The surface covered by this binder was a largely hydrophobic stretch of helices on ribonuclease III from Methanoculleus sediminis, with a loop near the start of the chain at one end and charged side chains around the rim.

The target sequence: MSKSTLLTDSIIADVFEAFIGAIYHNVSPEKAREVILRIFTPEIEKVSGDKNAKGLLQEYVQSHQQEKPEYTYAKYGPDHEPTWTANVFIGGKNYGEGSGPKKRQAAMNAAREALQKLNVV

The starting design, a 65-residue minibinder with two helices at the interface: SEAESRRLIARNADFSGRVADSVRRDGTLSDELIDDGVDLFIEAMAFLERERREARRRARAAGIQ

In silico complex, binder last:
Amino acid sequence: MSKSTLLTDSIIADVFEAFIGAIYHNVSPEKAREVILRIFTPEIEKVSGDKNAKGLLQEYVQSHQQEKPEYTYAKYGPDHEPTWTANVFIGGKNYGEGSGPKKRQAAMNAAREALQKLNVV
Amino acid sequence: SEAESRRLIARNADFSGRVADSVRRDGTLSDELIDDGVDLFIEAMAFLERERREARRRARAAGIQ
């Protein structure tokens, strides 16, 4: 027998398509969409207690009369299933980077990093 | 690692069989089976990303002059 096959992107893609197809046809298209979103949500949901991180950063900056936090975004992947990366700048300096399935999640994660660097949290 | 890769392949094969059996037997997939699938694919994707990162690191090291 040959050596065992190692896990590859192609193997996972094939199994994933079959899994999603089974849900689509035997449960509902709505459930299939929900599952796709769950799988491509970044690991940050597992750790997240920072739902308000963007708001906290805004409040911190306002109370210190600093320039407002500014976010930049980059999108990857198909339009119906994007992955977003966000960077937050305060006074032109990059204080954090985050990612997520939506701009809001990416921005929240970038804000969390900024708060850590500013020693707020 | 090669051992982690083999374990994930085995789990994916087993999971694929569970999905096929569920459709054949019940005509649907339970929420529990779907949740198991989500966890498995997230772990597998995380593994592949770690392997790609390691491969890039090794390639960079091999190219240093």

All the structures and binding effects that follow were inferred by computation, not observed. Each mutant was built on the running best, initially the starting design, and compared with it.

## Mutant 1: positions 9 and 15

We began in the binder's first helix, with I9->L and F15->L. I9 had rested on the target's T5, L6 and L7, and F15 on its F19. The predicted result was essentially no change in binding. L9 met target T5 and I11, while L15 only grazed F19. Binder V19 replaced binder L29 against that ring, perhaps compensating.

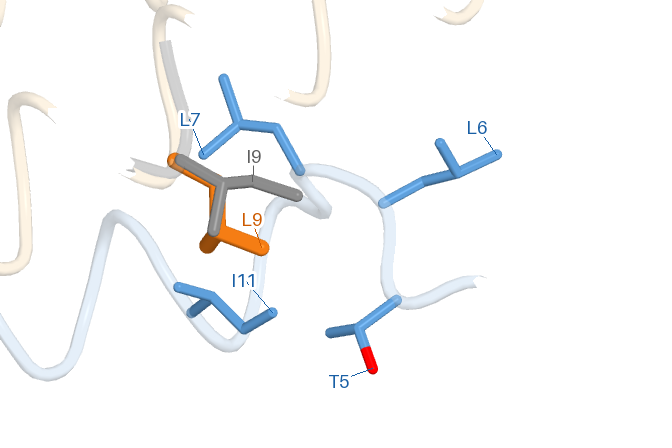
I9->L beside target T5, L6, L7 and I11, with the old side chain gray, the new one orange and target residues blue. Throughout, dashed lines are the polar contacts of just the one model drawn; the description keeps to bonds found in a majority of the models.

## Mutant 2: position 36

D36->E lengthened an acid in the binder's second helix that had no lasting hold on the target. This variant performed on par with the running best in the predictions. Glutamate made no steady contact either, so the extra carbon presumably had little to affect.

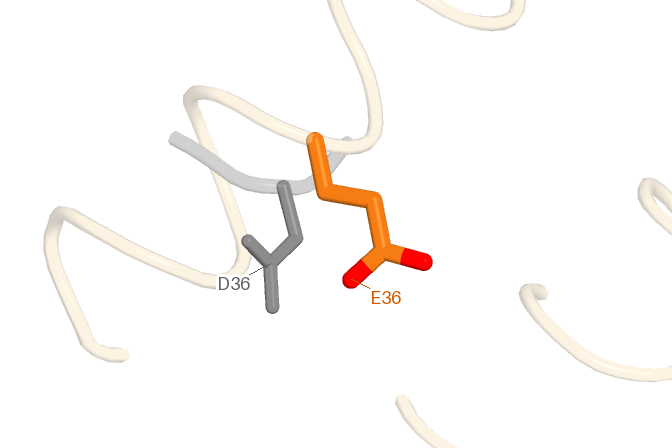
D36->E, with no target residue close enough to draw.

## Mutant 3: positions 31 and 52

D31->E and R52->Q altered two salt bridges, from binder D31 to target K31 and from binder R52 to target D9. With both in place, the binder was expected to bind about the same. E31 kept its bridge, but neutral Q52 let go, suggesting that the pairing with D9 was dispensable.

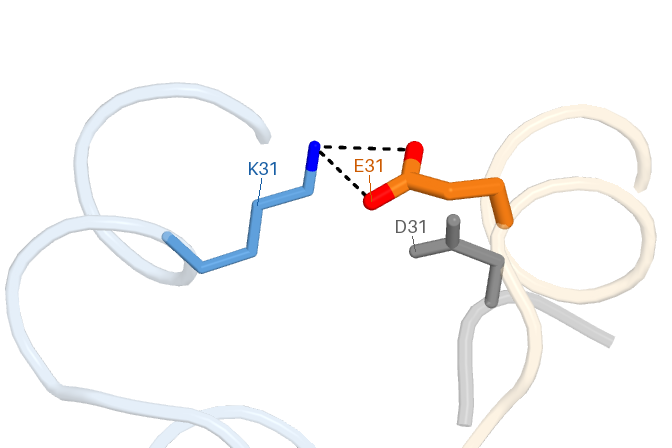
D31->E beside target K31.

## Mutant 4: positions 15 and 41

F15->V and F41->L removed two binder rings. F15 had touched target F19, while F41 had spanned target I12, V15, F16, F19 and I39. The computed outcome was a loss of binding. V15 of the binder had no steady partner, L41 kept only F16, F19 and I39, and the pose shifted. Shrinking both together may have left this hydrophobic patch underfilled.

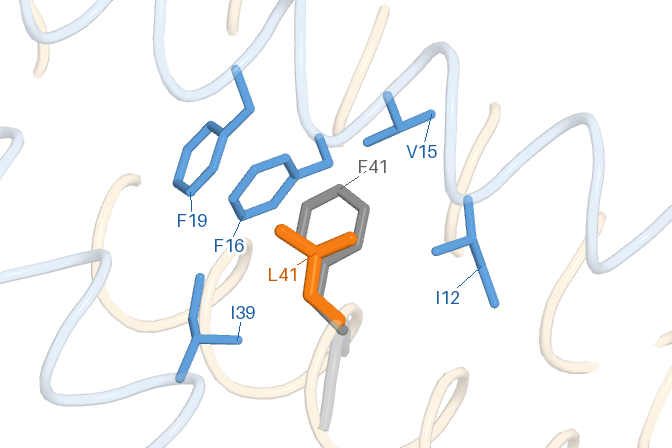
F41->L among target I12, V15, F16, F19 and I39.

## Mutant 5: positions 15 and 35

F15->M replaced the ring lying on target F19, and D35->K reversed the charge paired with target R38. The predicted result was much the same binding. Neither new residue held the target steadily, and the binder shifted, with its I9 reaching target T8 and I11. Those new contacts may have offset the losses.

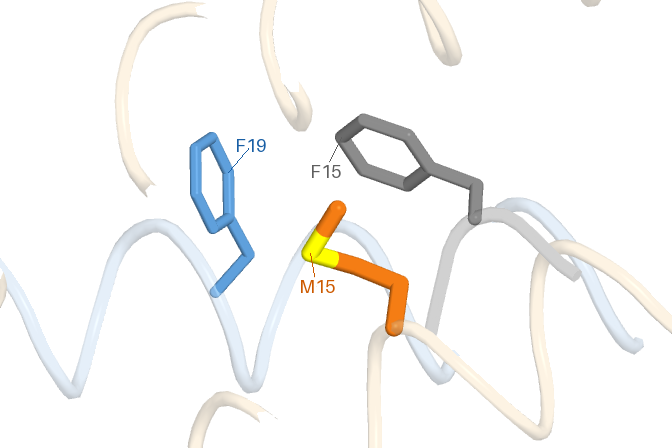
F15->M beside target F19.

## Mutant 6: positions 5 and 48

Next came S5->G and L48->N. Binder S5 had touched target L6 and hydrogen-bonded to the backbone of L7, while L48 had covered target L7, T8, D9 and I12. In the model, this variant matched the running best. G5 lost its hold, N48 hydrogen-bonded to target D9, and the pose moved. This end of the interface seemed able to rearrange at little cost.

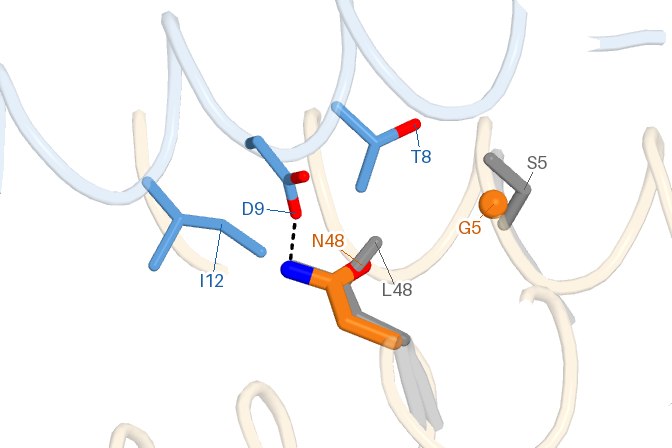
L48->N and S5->G with target T8, D9 and I12.

## Mutant 7: position 46

A46->V enlarged a second-helix residue with no regular target partner. With valine there, the binder was expected to bind about equally well. V46 also stayed clear of steady contact, so its added hydrophobic surface probably went unused.

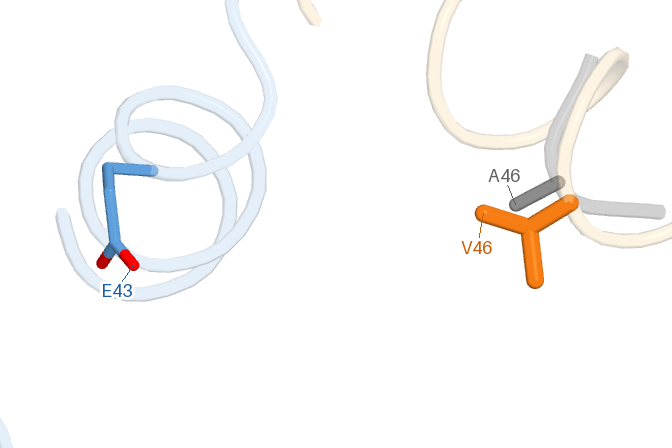
A46->V near target E43.

## Mutant 8: position 29

L29->W changed the loop between the binder's helices, where leucine had nestled against target F19 and A22. The outcome was a loss of predicted binding. Tryptophan reached target A22, I23, N26 and V27, but binder V23 and T28 lost target N26, and binder I34 lost target I23. The bulky ring apparently gained contacts at its neighbors' expense.

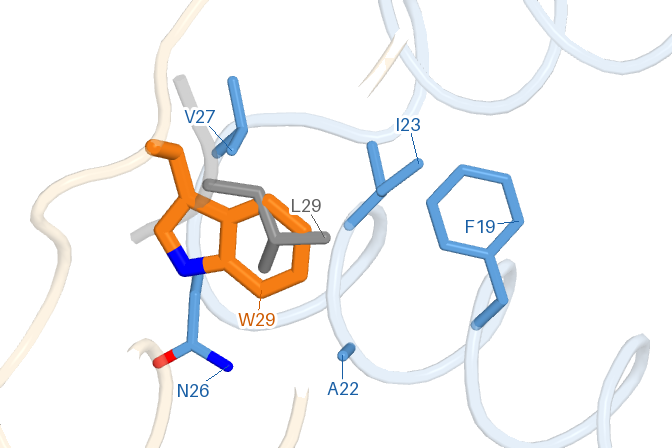
L29->W among target F19, A22, I23, N26 and V27.

## Mutant 9: positions 23 and 41

V23->A trimmed the binder residue against target N26, and F41->R replaced the ring covering target I12, V15, F16, F19 and I39. The predicted result was a large loss of binding. No reliable pose emerged, leaving no contacts to read. Burying a charge among hydrophobic side chains was a likely cause, though V23->A could have contributed.

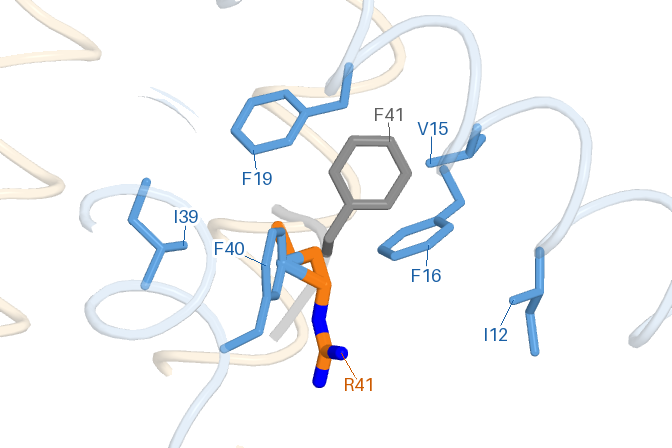
F41->R with target I12, V15, F16, F19, I39 and F40.

## Mutant 10: positions 5 and 45

S5->I removed the hydroxyl from the binder residue beside target L6 and L7, and M45->D replaced a methionine lying on target I39 and F40. This variant was computed to perform far worse than the running best. The model could not place it with confidence. A short acid would be hard to hydrate against that greasy pair, but the two effects could not be separated.

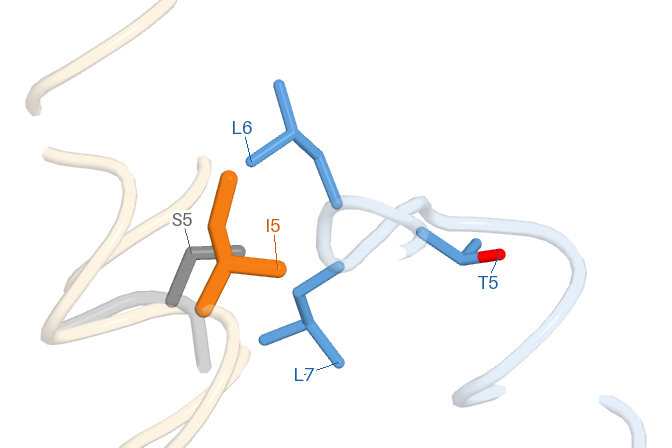
S5->I with target T5, L6 and L7, the variant laid onto the earlier design's pose.

## Mutant 11: positions 41 and 44

F41->K again replaced the ring on the target's hydrophobic patch, and A44->V enlarged a binder residue touching target I12. With these in place, the binder was expected to bind worse. K41 hydrogen-bonded to the backbone of I12 and lay along F16 and I39, while V44 stayed on I12. One hydrogen bond probably could not repay the burial of a charge, although valine's share was unknown.

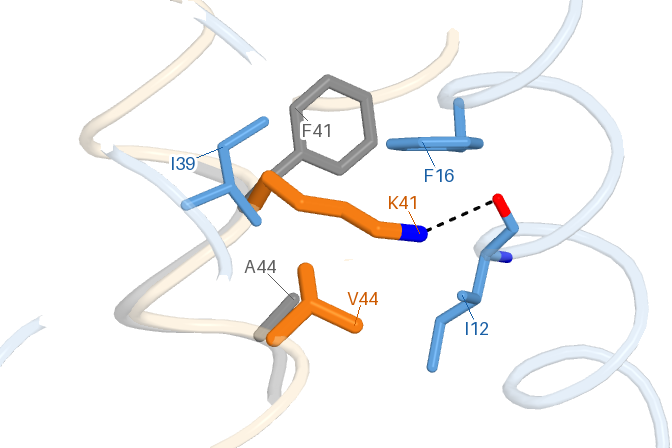
F41->K and A44->V against target I12, F16 and I39.

## Mutant 12: positions 15 and 45

F15->L revisited the contact with target F19, and M45->R the contact with target I39 and F40. The outcome was no real change in predicted binding. L15 stayed on F19, while R45 lay on F40 and hydrogen-bonded to the backbone of I39. Unlike aspartate, arginine has a long stem, which may have supplied packing while carrying the charge away.

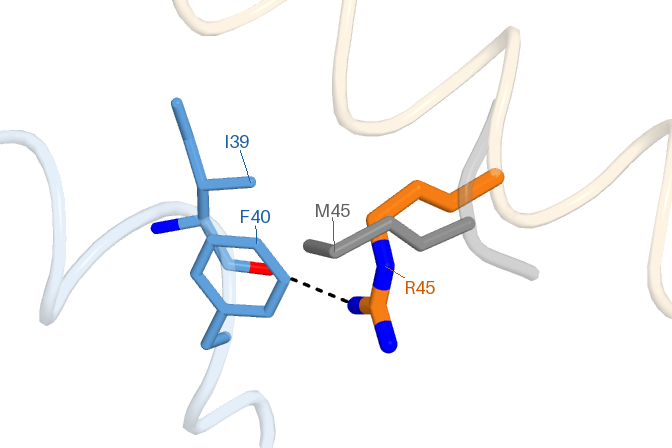
M45->R beside target I39 and F40.

## Mutant 13: position 6

R6->Y replaced a first-helix arginine that had only brushed target S4. The predicted result was an improvement in binding, and this mutant became the running best. Tyrosine itself made no steady contact. The pose shifted, bringing binder L8 onto target T8 and I12, and binder I9 onto T8, while other contacts with target L6 and L7 went. The contacts did not clearly explain the gain.

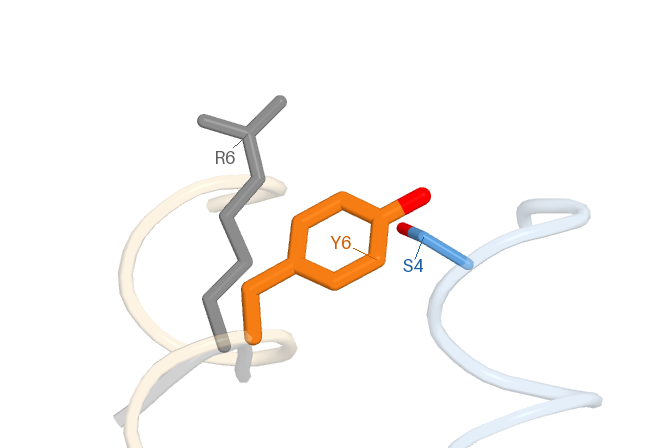
R6->Y near target S4.

## Mutant 14: positions 9 and 12

On that background came I9->A and N12->L. Binder I9 now lay on target L7, T8 and I11, and N12 on target V15. This variant outperformed the running best in the predictions, and both substitutions were carried forward. A9 only skimmed the target, but L12 covered its I11, I12 and V15, and binder S5 gained hydrogen bonds to target S4 and T8. Leucine plausibly suited those nonpolar neighbors better than an amide, while alanine may have made room.

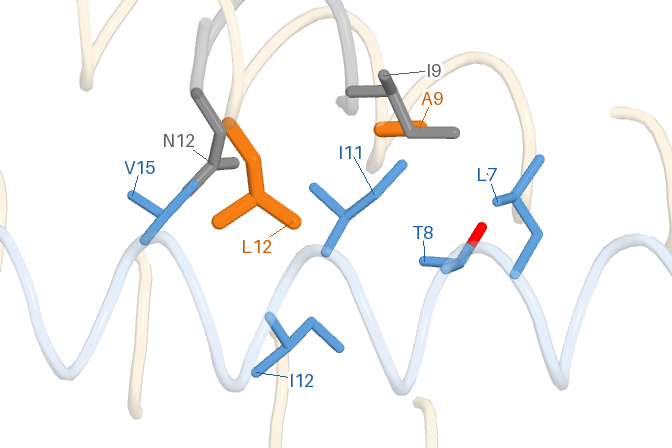
N12->L and I9->A with target L7, T8, I11, I12 and V15.

## Mutant 15: positions 12 and 38

L12->F enlarged the binder residue on target I11, I12 and V15, and V38->A shortened the one on target R38 and I39. With this pair, the binder was expected to bind less well. F12 lost I11 and A38 lost I39, though binder D39 gained a salt bridge to target R38. Poorer packing at either position could have been responsible.

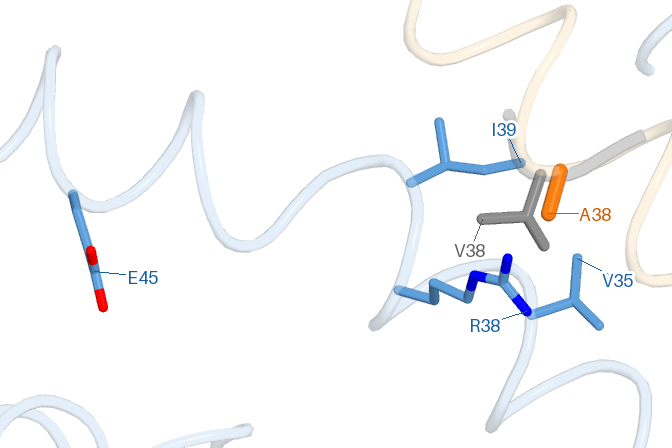
V38->A with target V35, R38, I39 and E45.

## Mutant 16: positions 6 and 12

Y6->F took the hydroxyl from a binder ring with no steady partner, and L12->Y replaced the leucine on target I11, I12 and V15. The computed outcome was a large loss of binding. F6 touched target T5, Y12 traded I11 for L7, and the pose shifted, breaking the hydrogen bonds from binder S5 to target T8. Both rings tried at position 12 had thus lost I11, hinting at a poor fit, though neither was tried alone.

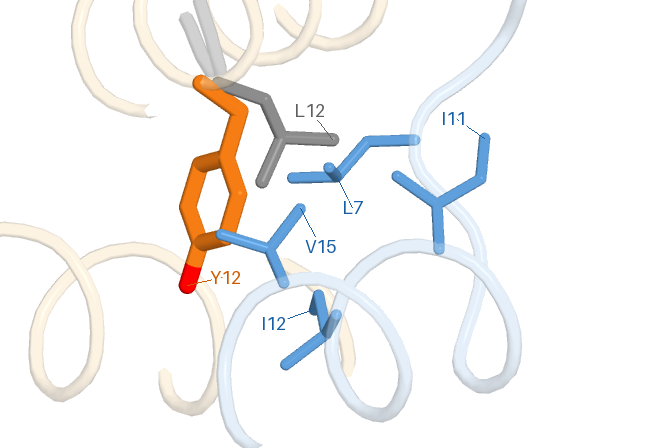
L12->Y among target L7, I11, I12 and V15.

## Mutant 17: positions 15 and 41

F15->L and F41->L replaced the binder ring on target F19 and the one spanning target I12, V15, F16, F19 and I39. The predicted result was improved binding, and this became the running best. L15 grazed target V15, L41 held F16 and F19, and binder E2, S5 and Y6 made new contacts with the target's loop. F41->L had also been part of the loss in mutant 4, so context probably mattered: here it had leucine rather than valine at binder position 15, and a remodelled first helix.

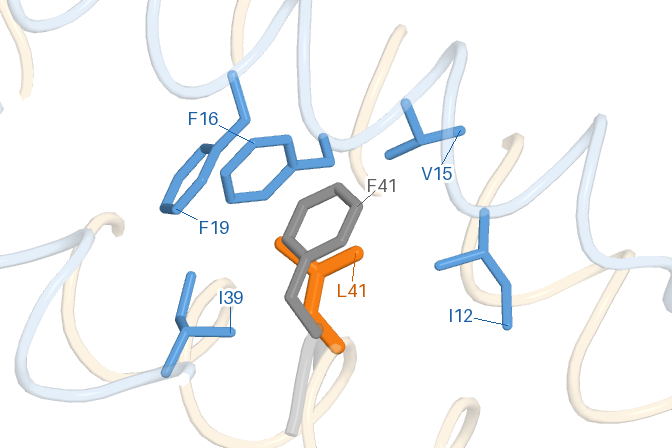
F41->L with target I12, V15, F16, F19 and I39.

## What the target asked of a binder

The overall best was mutant 17, carrying R6->Y, I9->A, N12->L, F15->L and F41->L. It had a confidently modelled interface and was predicted to bind far better than the start.

Its sequence: SEAESYRLAARLADLSGRVADSVRRDGTLSDELIDDGVDLLIEAMAFLERERREARRRARAAGIQ

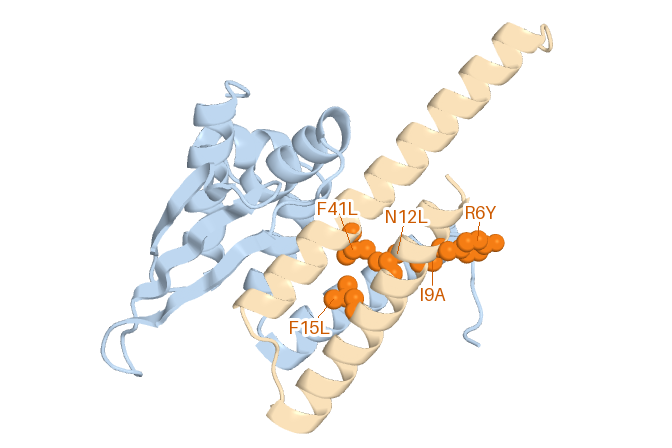
The final complex, with the target pale blue, the binder pale orange and side chains differing from the start as orange spheres.

The predictions favored nonpolar cover over the target's I12, V15, F16, F19 and I39, supplied by binder L12, V19, V38, L41, I42, A44 and M45. Leucine served at positions 12, 15 and 41 together with alanine at 9, and tyrosine was preferred to arginine at 6. Binder S5, Y6, L8, A9, F47 and L48 held the target's loop around L7. At the rim, binder D31, D35, D39 and R52 paired with target K31, R38, R104 and D9, respectively, though the bridges from D35 and R52 appeared expendable.

The predictions argued against tryptophan at binder position 29 and, less directly because other substitutions came along, against a positive charge at 41, a short acid at 45, aromatic rings at 12 and alanine at 38. Overall, they favored moderately sized hydrophobic side chains in the middle of the interface, with charges kept to its edges.